# Designing a minibinder against toxin CcdB

The target is toxin CcdB from Alphaproteobacteria, and the binder is a helical miniprotein of 84 residues. All structures and effects described here come from a prediction model, not from measurement, and may not reflect real binding.

Target sequence: MAALDIHANPEPRTRGAMPYVIELQANLLSDLNTRLVAPLAPARLYKGAIPHLNPVIDIAGEPHVLLTHQMAALPARLFAAPPVANAEEHRYEIVAAVDFLVTGI

Starting binder: NHLIRLLAEMTEEQLREVLYDSMESVYEEAVEKGEDPVAALRKFLDEMKAEIEEWRAEGGDEKQYEMLMKTLEEVFDEFMKKIQ

Predicted complex (target, then binder):
Amino acid sequence: MAALDIHANPEPRTRGAMPYVIELQANLLSDLNTRLVAPLAPARLYKGAIPHLNPVIDIAGEPHVLLTHQMAALPARLFAAPPVANAEEHRYEIVAAVDFLVTGI
Amino acid sequence: NHLIRLLAEMTEEQLREVLYDSMESVYEEAVEKGEDPVAALRKFLDEMKAEIEEWRAEGGDEKQYEMLMKTLEEVFDEFMKKIQ
């Protein structure tokens, strides 16, 4: 199953616009030296969320838009610090968004 | 590329807030690594300008381009004064 752990965005230059990233990679694959992540932008800052593709995740009392289409692989060492949240309650929406990105269905 | 598209859709007030937060993050990371934070901020400014230029060359809106460049320079100048 995907980890769905939410971390502070490790890239300082984009952290103002996208304060968090979410791990989409399965826990079983945690021995790989990369992590597949997608950024989260505060809903107040993001226009044009696409239904099914860009679900909303509550983080620290604020809604964030998952930018599923901006997935990237980052070095695993960037995620050594404990996660700040977990999106398990949104698992089905997130998995459906990834399915939609890949298949269009 | 997607960063600039996101920034271009913001209000000027939102853009100022986001750019300031980014500069704070760049400053703090440089200090934590024992690097020159002023050099890191200058590099950030130059990289952002280059990305905005690329976005404009790819068809970005001229009004949004002007707002992005103006706001970036203003926030950079304000941040630099604060850390003096």
């Amino acid at each position: 199953m995907a980890a769905l752990d939410i971390h502070a965005n490790p890239e300082p230059r984009t952290r103002g616009a996208m304060p968090y990233v979410i791990e989409l990679q399965a826990n079983l694959l945690s021995d790989l030296n990369t992590r597949l992540v997608a950024p989260l932008a505060p809903a107040r800052l993001y226009k044009g969320a696409i239904p099914h593709l860009n679900p909303v995740i509550d983080i620290a009392g604020e809604p964030h838009v998952l930018l599923t289409h901006q997935m990237a692989a980052l070095p695993a060492r960037l995620f050594a610090a404990p996660p700040v949240a977990n999106a398990e309650e949104h698992r089905y929406e997130i998995v459906a968004a990834v399915d939609f990105l890949v298949t269009g269905i | 590329n997607h960063l600039i598209r996101l920034l271009a859709e913001m209000t000027e007030e939102q853009l100022r807030e986001v750019l300031y937060d980014s500069m704070e993050s760049v400053y703090e990371e440089a200090v934590e690594k024992g690097e020159d934070p002023v050099a890191a901020l200058r590099k950030f400014l130059d990289e952002m300008k280059a990305e905005i230029e690329e976005w404009r060359a790819e068809g970005g809106d001229e009004k949004q381009y002007e707002m992005l460049m103006k706001t970036l320079e203003e926030v950079f100048d304000e941040f630099m004064k604060k850390i003096q």

The site on CcdB comprises a short helix from Pro12 to Ala17, the neighbouring Met18, Ala41 on a strand, a loop from Arg44 to Lys47, and Leu67 and Gln70 in another loop. Each mutant is made from the working design, the best so far, and compared with it.

## Around the target's Arg13 and Tyr46

The E51Y mutant, modelled in complex with the target, appears to be a weaker binder. The binder's Glu51, on helix 3, forms a salt bridge with the target's Arg13, which the uncharged tyrosine only grazes. Small packing gains elsewhere do not seem to compensate.

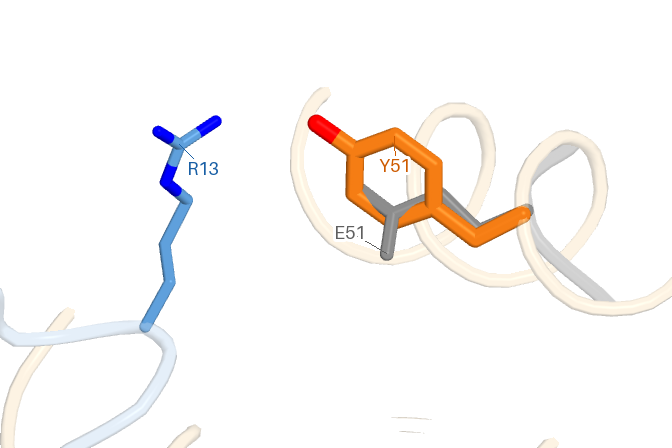
E51Y beside the target's Arg13, with the old side chain in gray, the new one in orange and target residues in blue. Dashes in these pictures mark polar contacts in a single prediction; some don't hold up in repeat predictions, and the text doesn't count them.

With L6A and M48Q, interaction is predicted to be disfavoured. Leu6, on the binder's helix 1, rests against the target's Tyr46, a contact the shorter alanine loses. On helix 3, glutamine gives up Met48's faint contact with Arg13, and the Glu51 salt bridge also disappears. Either mutation could be responsible.

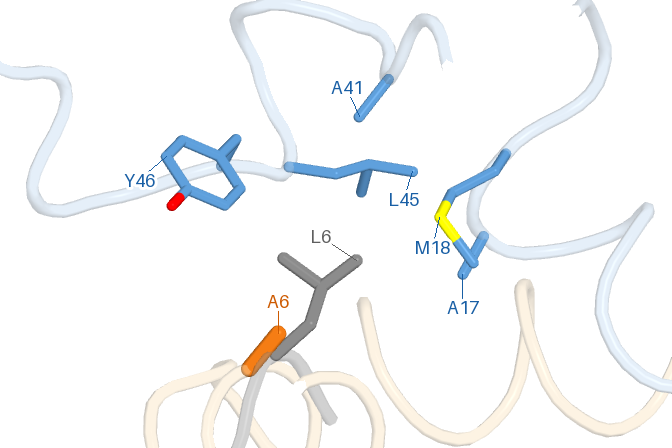
L6A with the target's Ala17, Met18, Ala41, Leu45 and Tyr46.

The pair V26I and M48A is expected to underperform the working design. Isoleucine, on helix 2, keeps Val26's contact with the target's Pro12 and also reaches Arg13, while Ala48 no longer meets the target. The contacts do not explain the decline, though Met48 may help support the binder's fold.

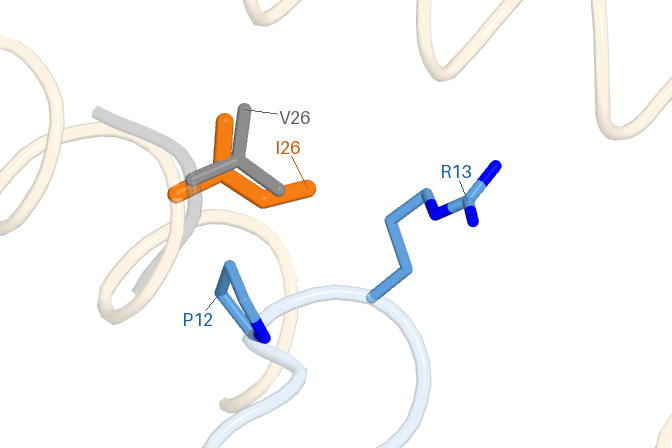
V26I with the target's Pro12 and Arg13.

## Where helix 2 crosses the target's Gly16 and Ala17

The V18Q and E47Q mutant is dropped, as it is predicted to bind far worse. The binder's Val18 normally nestles against the target's Gly16, Ala17 and Leu45, and its Glu47 pairs with Arg13. One mutation puts a polar group on a nonpolar patch and the other removes a charge. The model finds no reliable placement for this mutant.

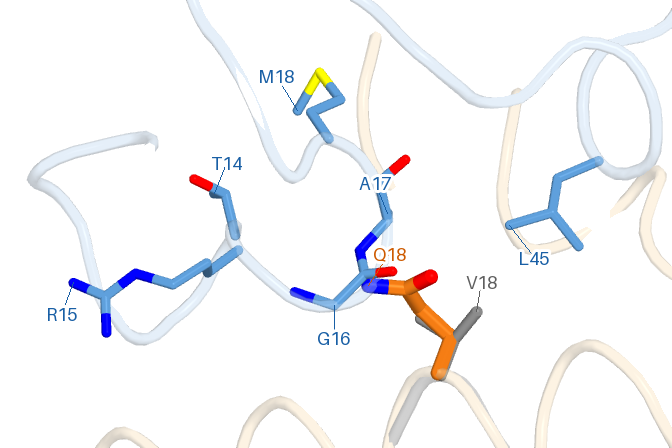
V18Q laid onto the earlier design's pose, near the target's Gly16, Ala17 and Leu45.

Modelled with CcdB, the S22R and M48I mutant also looks like a much weaker binder. The binder's Ser22 hydrogen-bonds to the backbone of the target's Arg13 and Gly16, a close approach that probably leaves little room for arginine. No dependable complex emerges, and the effect of Ile48 cannot be separated out.

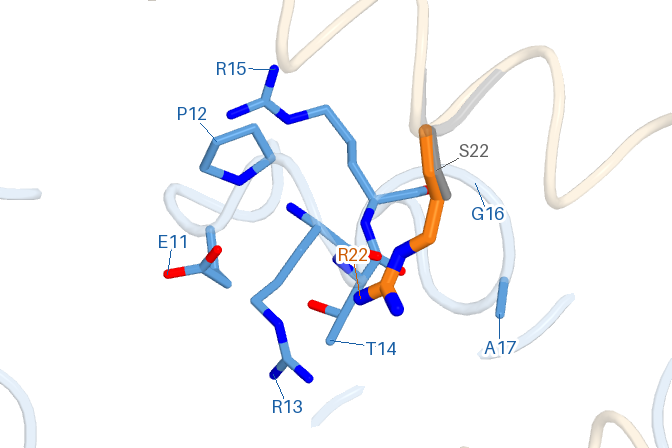
S22R laid onto the earlier design's pose, beside the target's Arg13 and Gly16.

Under V18L, interaction is predicted to be strongly disfavoured, again without a trustworthy pose. Leucine is nonpolar like valine, but longer and branched further from the backbone. The patch formed by the target's Gly16, Ala17 and Leu45 therefore seems to select for shape as well as hydrophobicity.

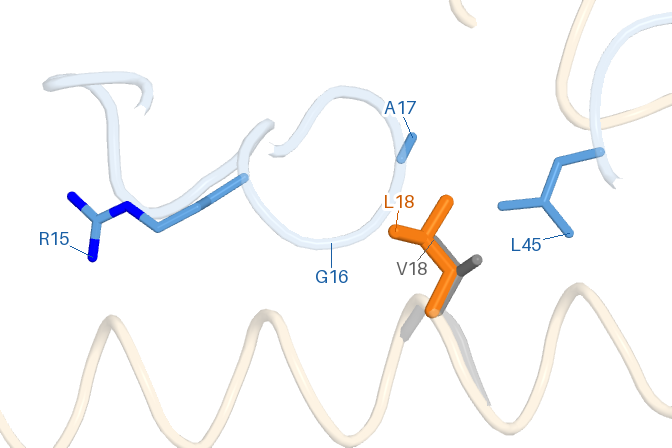
V18L laid onto the earlier design's pose, with the target's Gly16, Ala17 and Leu45.

## The edges near the target's Gln70 and Pro12

The pair H2F and Q14E is predicted to outperform the working design, and replaces it. The binder's His2 touches and hydrogen-bonds to the target's Gln70. Phenylalanine gives up that bond but spreads across Met18, Tyr46, Leu67 and Gln70, a largely nonpolar surface suited to its ring. On helix 2, Glu14 stays against the target's Leu45 and trades Gln14's hydrogen bond to the Arg44 backbone for a salt bridge with Lys47. Either or both may contribute.

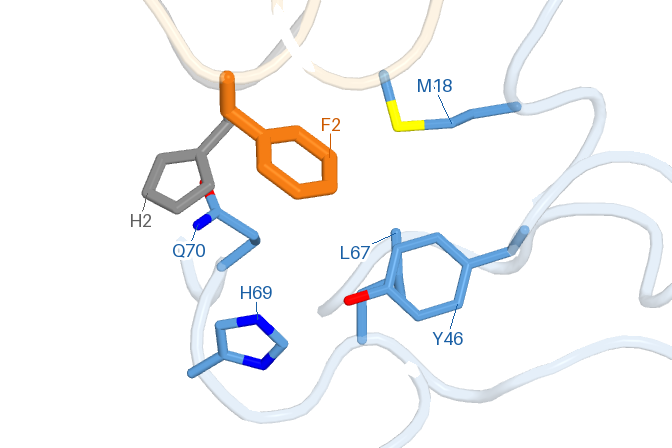
H2F among the target's Met18, Tyr46, Leu67 and Gln70.

The S25A and E29D mutant is kept as the new working design, being expected to bind better. Both sit on helix 2 and retain their partners, with Ala25 against the target's Pro12 and Arg15, and Asp29 against Pro12. The contacts leave the gain unexplained, although alanine generally stabilises a helix better than serine.

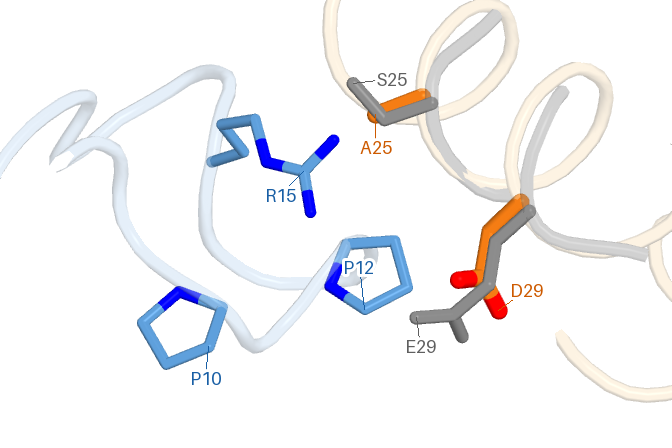
S25A and E29D with the target's Pro10, Pro12 and Arg15.

## The target's short helix, from Ala17 to Arg13

The E9K and V18Q mutant is, in the model, a far weaker binder, with no reliable pose. The binder's Glu9 only brushes the target's Lys47, and lysine would bring like charges together there. Meanwhile, glutamine again displaces the valine lying on the target's Gly16, Ala17 and Leu45.

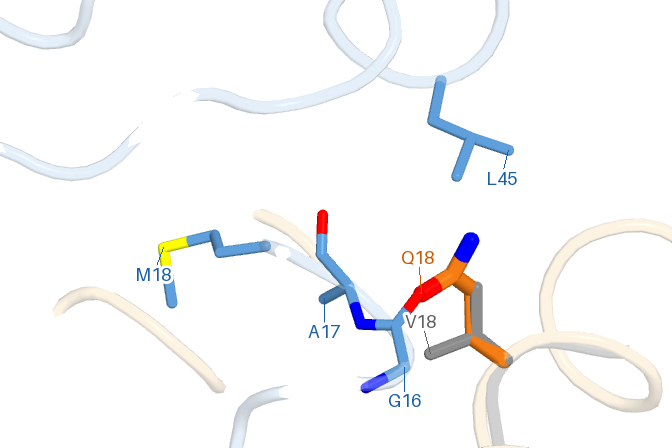
V18Q laid onto the earlier design's pose, with the target's Gly16, Ala17, Met18 and Leu45.

With E51Y made on the current working design, interaction is predicted to be about unaffected, and Glu51 stays. The salt bridge to the target's Arg13 is lost as before, and tyrosine makes no lasting contact. The value of this bridge apparently depends on the rest of the binder.

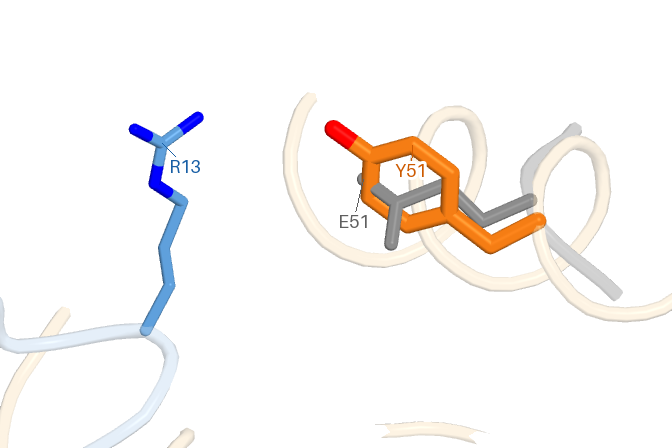
E51Y with the target's Arg13.

V18Q alone is expected to fall far short of the working design. Once valine's fit against the target's Gly16, Ala17 and Leu45 is removed, the model cannot settle on a complex. This mutation could thus account for both earlier double mutants containing it, though their other mutations may also do harm.

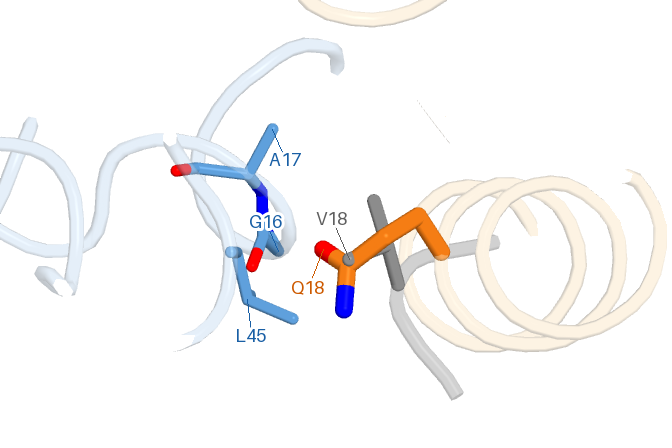
V18Q near the target's Gly16, Ala17 and Leu45.

The E47V mutant is set aside, with binding predicted to be worse. Valine still touches the target's Arg13 but cannot form the salt bridge that the binder's Glu47 makes. This suggests that the negative charge matters here, beyond mere contact.

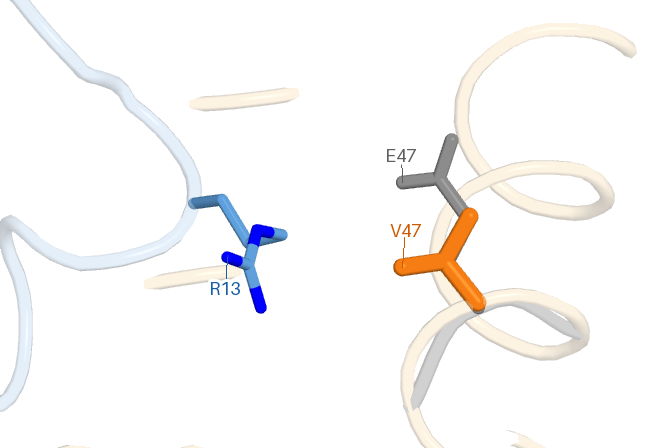
E47V with the target's Arg13.

The F44W and E51V mutant, modelled with the target, appears much weaker. Tryptophan lies against the target's Arg13 as Phe44 does, while Val51 loses the salt bridge. Elsewhere, the binder's Ser22 loses its hydrogen bonds to the target backbone and its Leu3 leaves Thr14. Since E51Y is tolerated in this design, the larger ring may be prying the helices apart, but it is not tested alone.

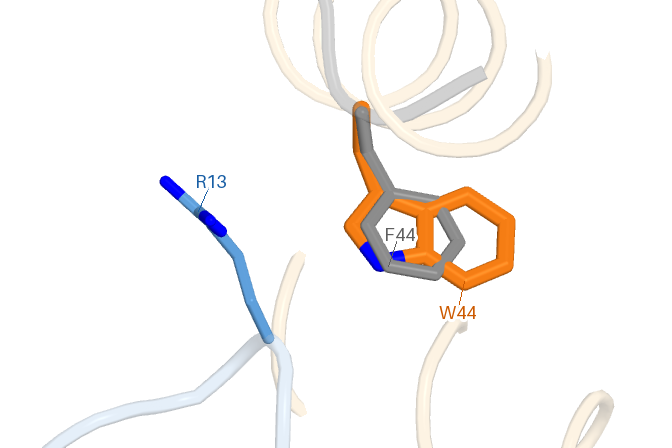
F44W with the target's Arg13.

## The target's Arg44 loop and the surface under helix 1

Under E17G and M48A, interaction is expected to be disfavoured. Glycine removes the salt bridge between the binder's Glu17 and the target's Arg44, and may loosen helix 2. Ala48 loses the faint touch on Arg13. The binder's Phe2 also leaves the target's Met18 and the Glu51 bridge breaks, so no single cause stands out.

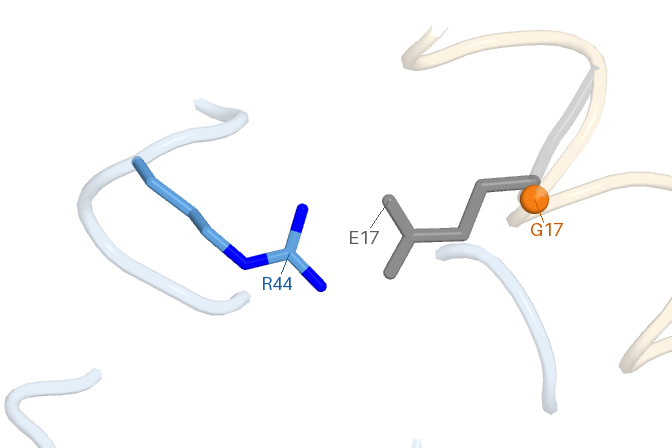
E17G with the target's Arg44.

The pair L3Y and A25V is predicted to underperform the working design by a wide margin. Tyrosine extends Leu3's contact with the target's Thr14 to Ala17 and Met18, and Val25 keeps alanine's partners, Pro12 and Arg15. However, the binder's Ser22 loses its backbone hydrogen bonds and Phe2 loses the target's Met18. The added bulk may disturb how the binder sits.

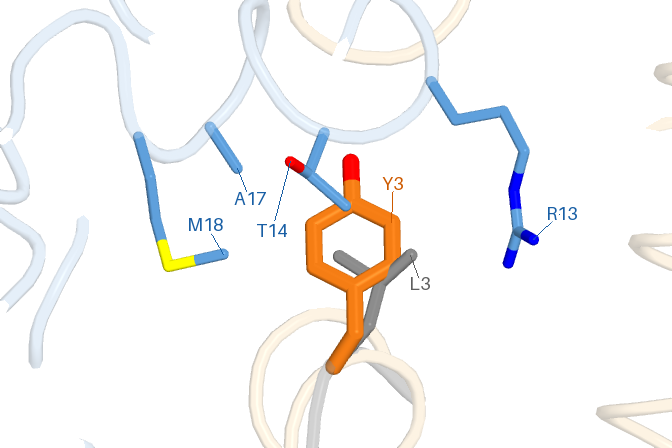
L3Y with the target's Arg13, Thr14, Ala17 and Met18.

The F2R and E14D mutant is dropped, with weaker binding predicted. Arginine keeps only the target's Gln70, abandoning phenylalanine's contacts with Met18, Tyr46 and Leu67. The shorter Asp14 still touches the target's Leu45 but pairs with Arg44 instead of Lys47. Lost nonpolar packing is a plausible cause, though the shifted bridge may contribute.

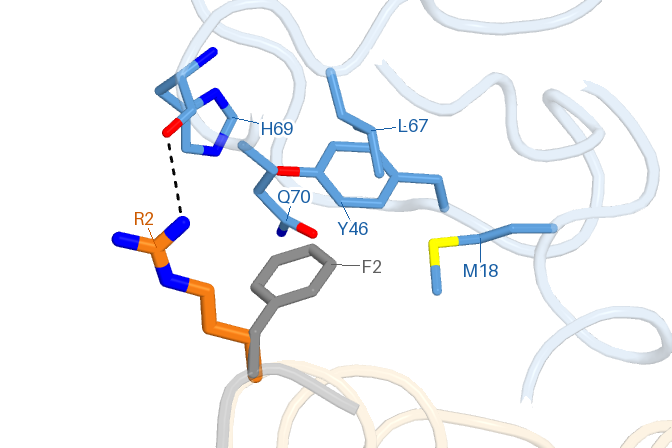
F2R among the target's Met18, Tyr46, Leu67 and Gln70.

The L3Y and V18M mutant looks far weaker in the modelled complex. Tyrosine keeps Leu3's contact with the target's Thr14, reaches its Met18 and hydrogen-bonds to the Arg13 backbone, but the binder's Phe2 again loses that methionine. At binder position 18, methionine covers the target's Gly16 and Ala17 yet misses Leu45, which valine reaches. New contacts seem not to repay those lost.

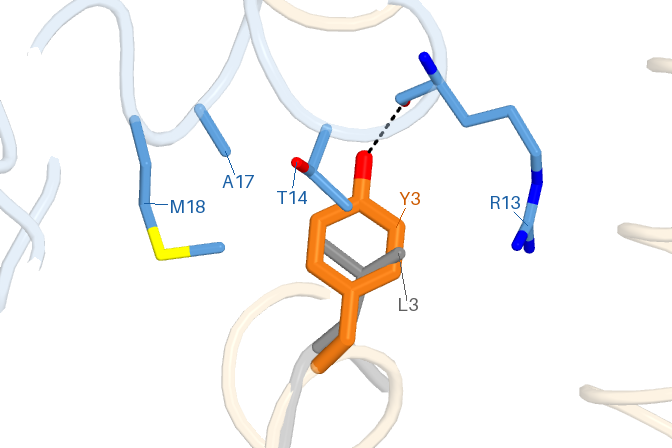
L3Y near the target's Arg13, Thr14, Ala17 and Met18.

With L6F, interaction is predicted to be favoured, and the mutant becomes the working design. The binder's Leu6 touches only the target's Tyr46, whereas phenylalanine also reaches Ala17, Ala41 and Leu45. Its ring probably fills nonpolar space that leucine leaves open, and no other contact is lost.

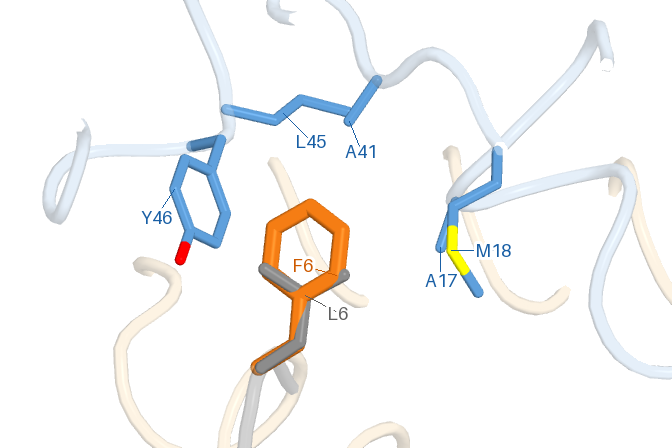
L6F among the target's Ala17, Met18, Ala41, Leu45 and Tyr46.

## The whole interface

The best design carries H2F, L6F, Q14E, S25A and E29D. It is predicted to bind far better than the starting design, and the model is confident of its interface.

Final binder: NFLIRFLAEMTEEELREVLYDSMEAVYEDAVEKGEDPVAALRKFLDEMKAEIEEWRAEGGDEKQYEMLMKTLEEVFDEFMKKIQ

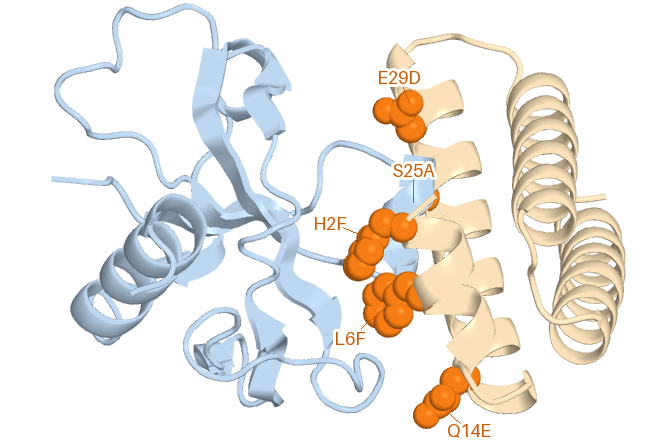
The final complex, with the target in pale blue, the binder in pale orange and the side chains that differ from the start as orange spheres.

The predictions favour a closely fitted nonpolar centre. Binder position 18 wants a compact valine against the target's Gly16, Ala17 and Leu45, and the small Ser22 suits hydrogen bonding to the target backbone. Aromatic bulk is favoured around the target's Tyr46, clearly at binder position 6 and probably at position 2. Ala25 and Asp29 are favoured as a pair beside the target's Pro12.

Around this centre, the preferred designs meet the target's positive charges with glutamates: Glu47 for Arg13, Glu17 for Arg44 and Glu14 for Lys47. The isolated evidence is firmest for Glu47, while Glu51 seems more dispensable.

The predictions argue most clearly against longer or polar side chains at binder position 18. On the evidence of double mutants only, they also discourage extra bulk at positions 3, 22, 25 and 44, and replacing Met48. Larger side chains look useful on this target where they add nonpolar contact while leaving the existing fit intact.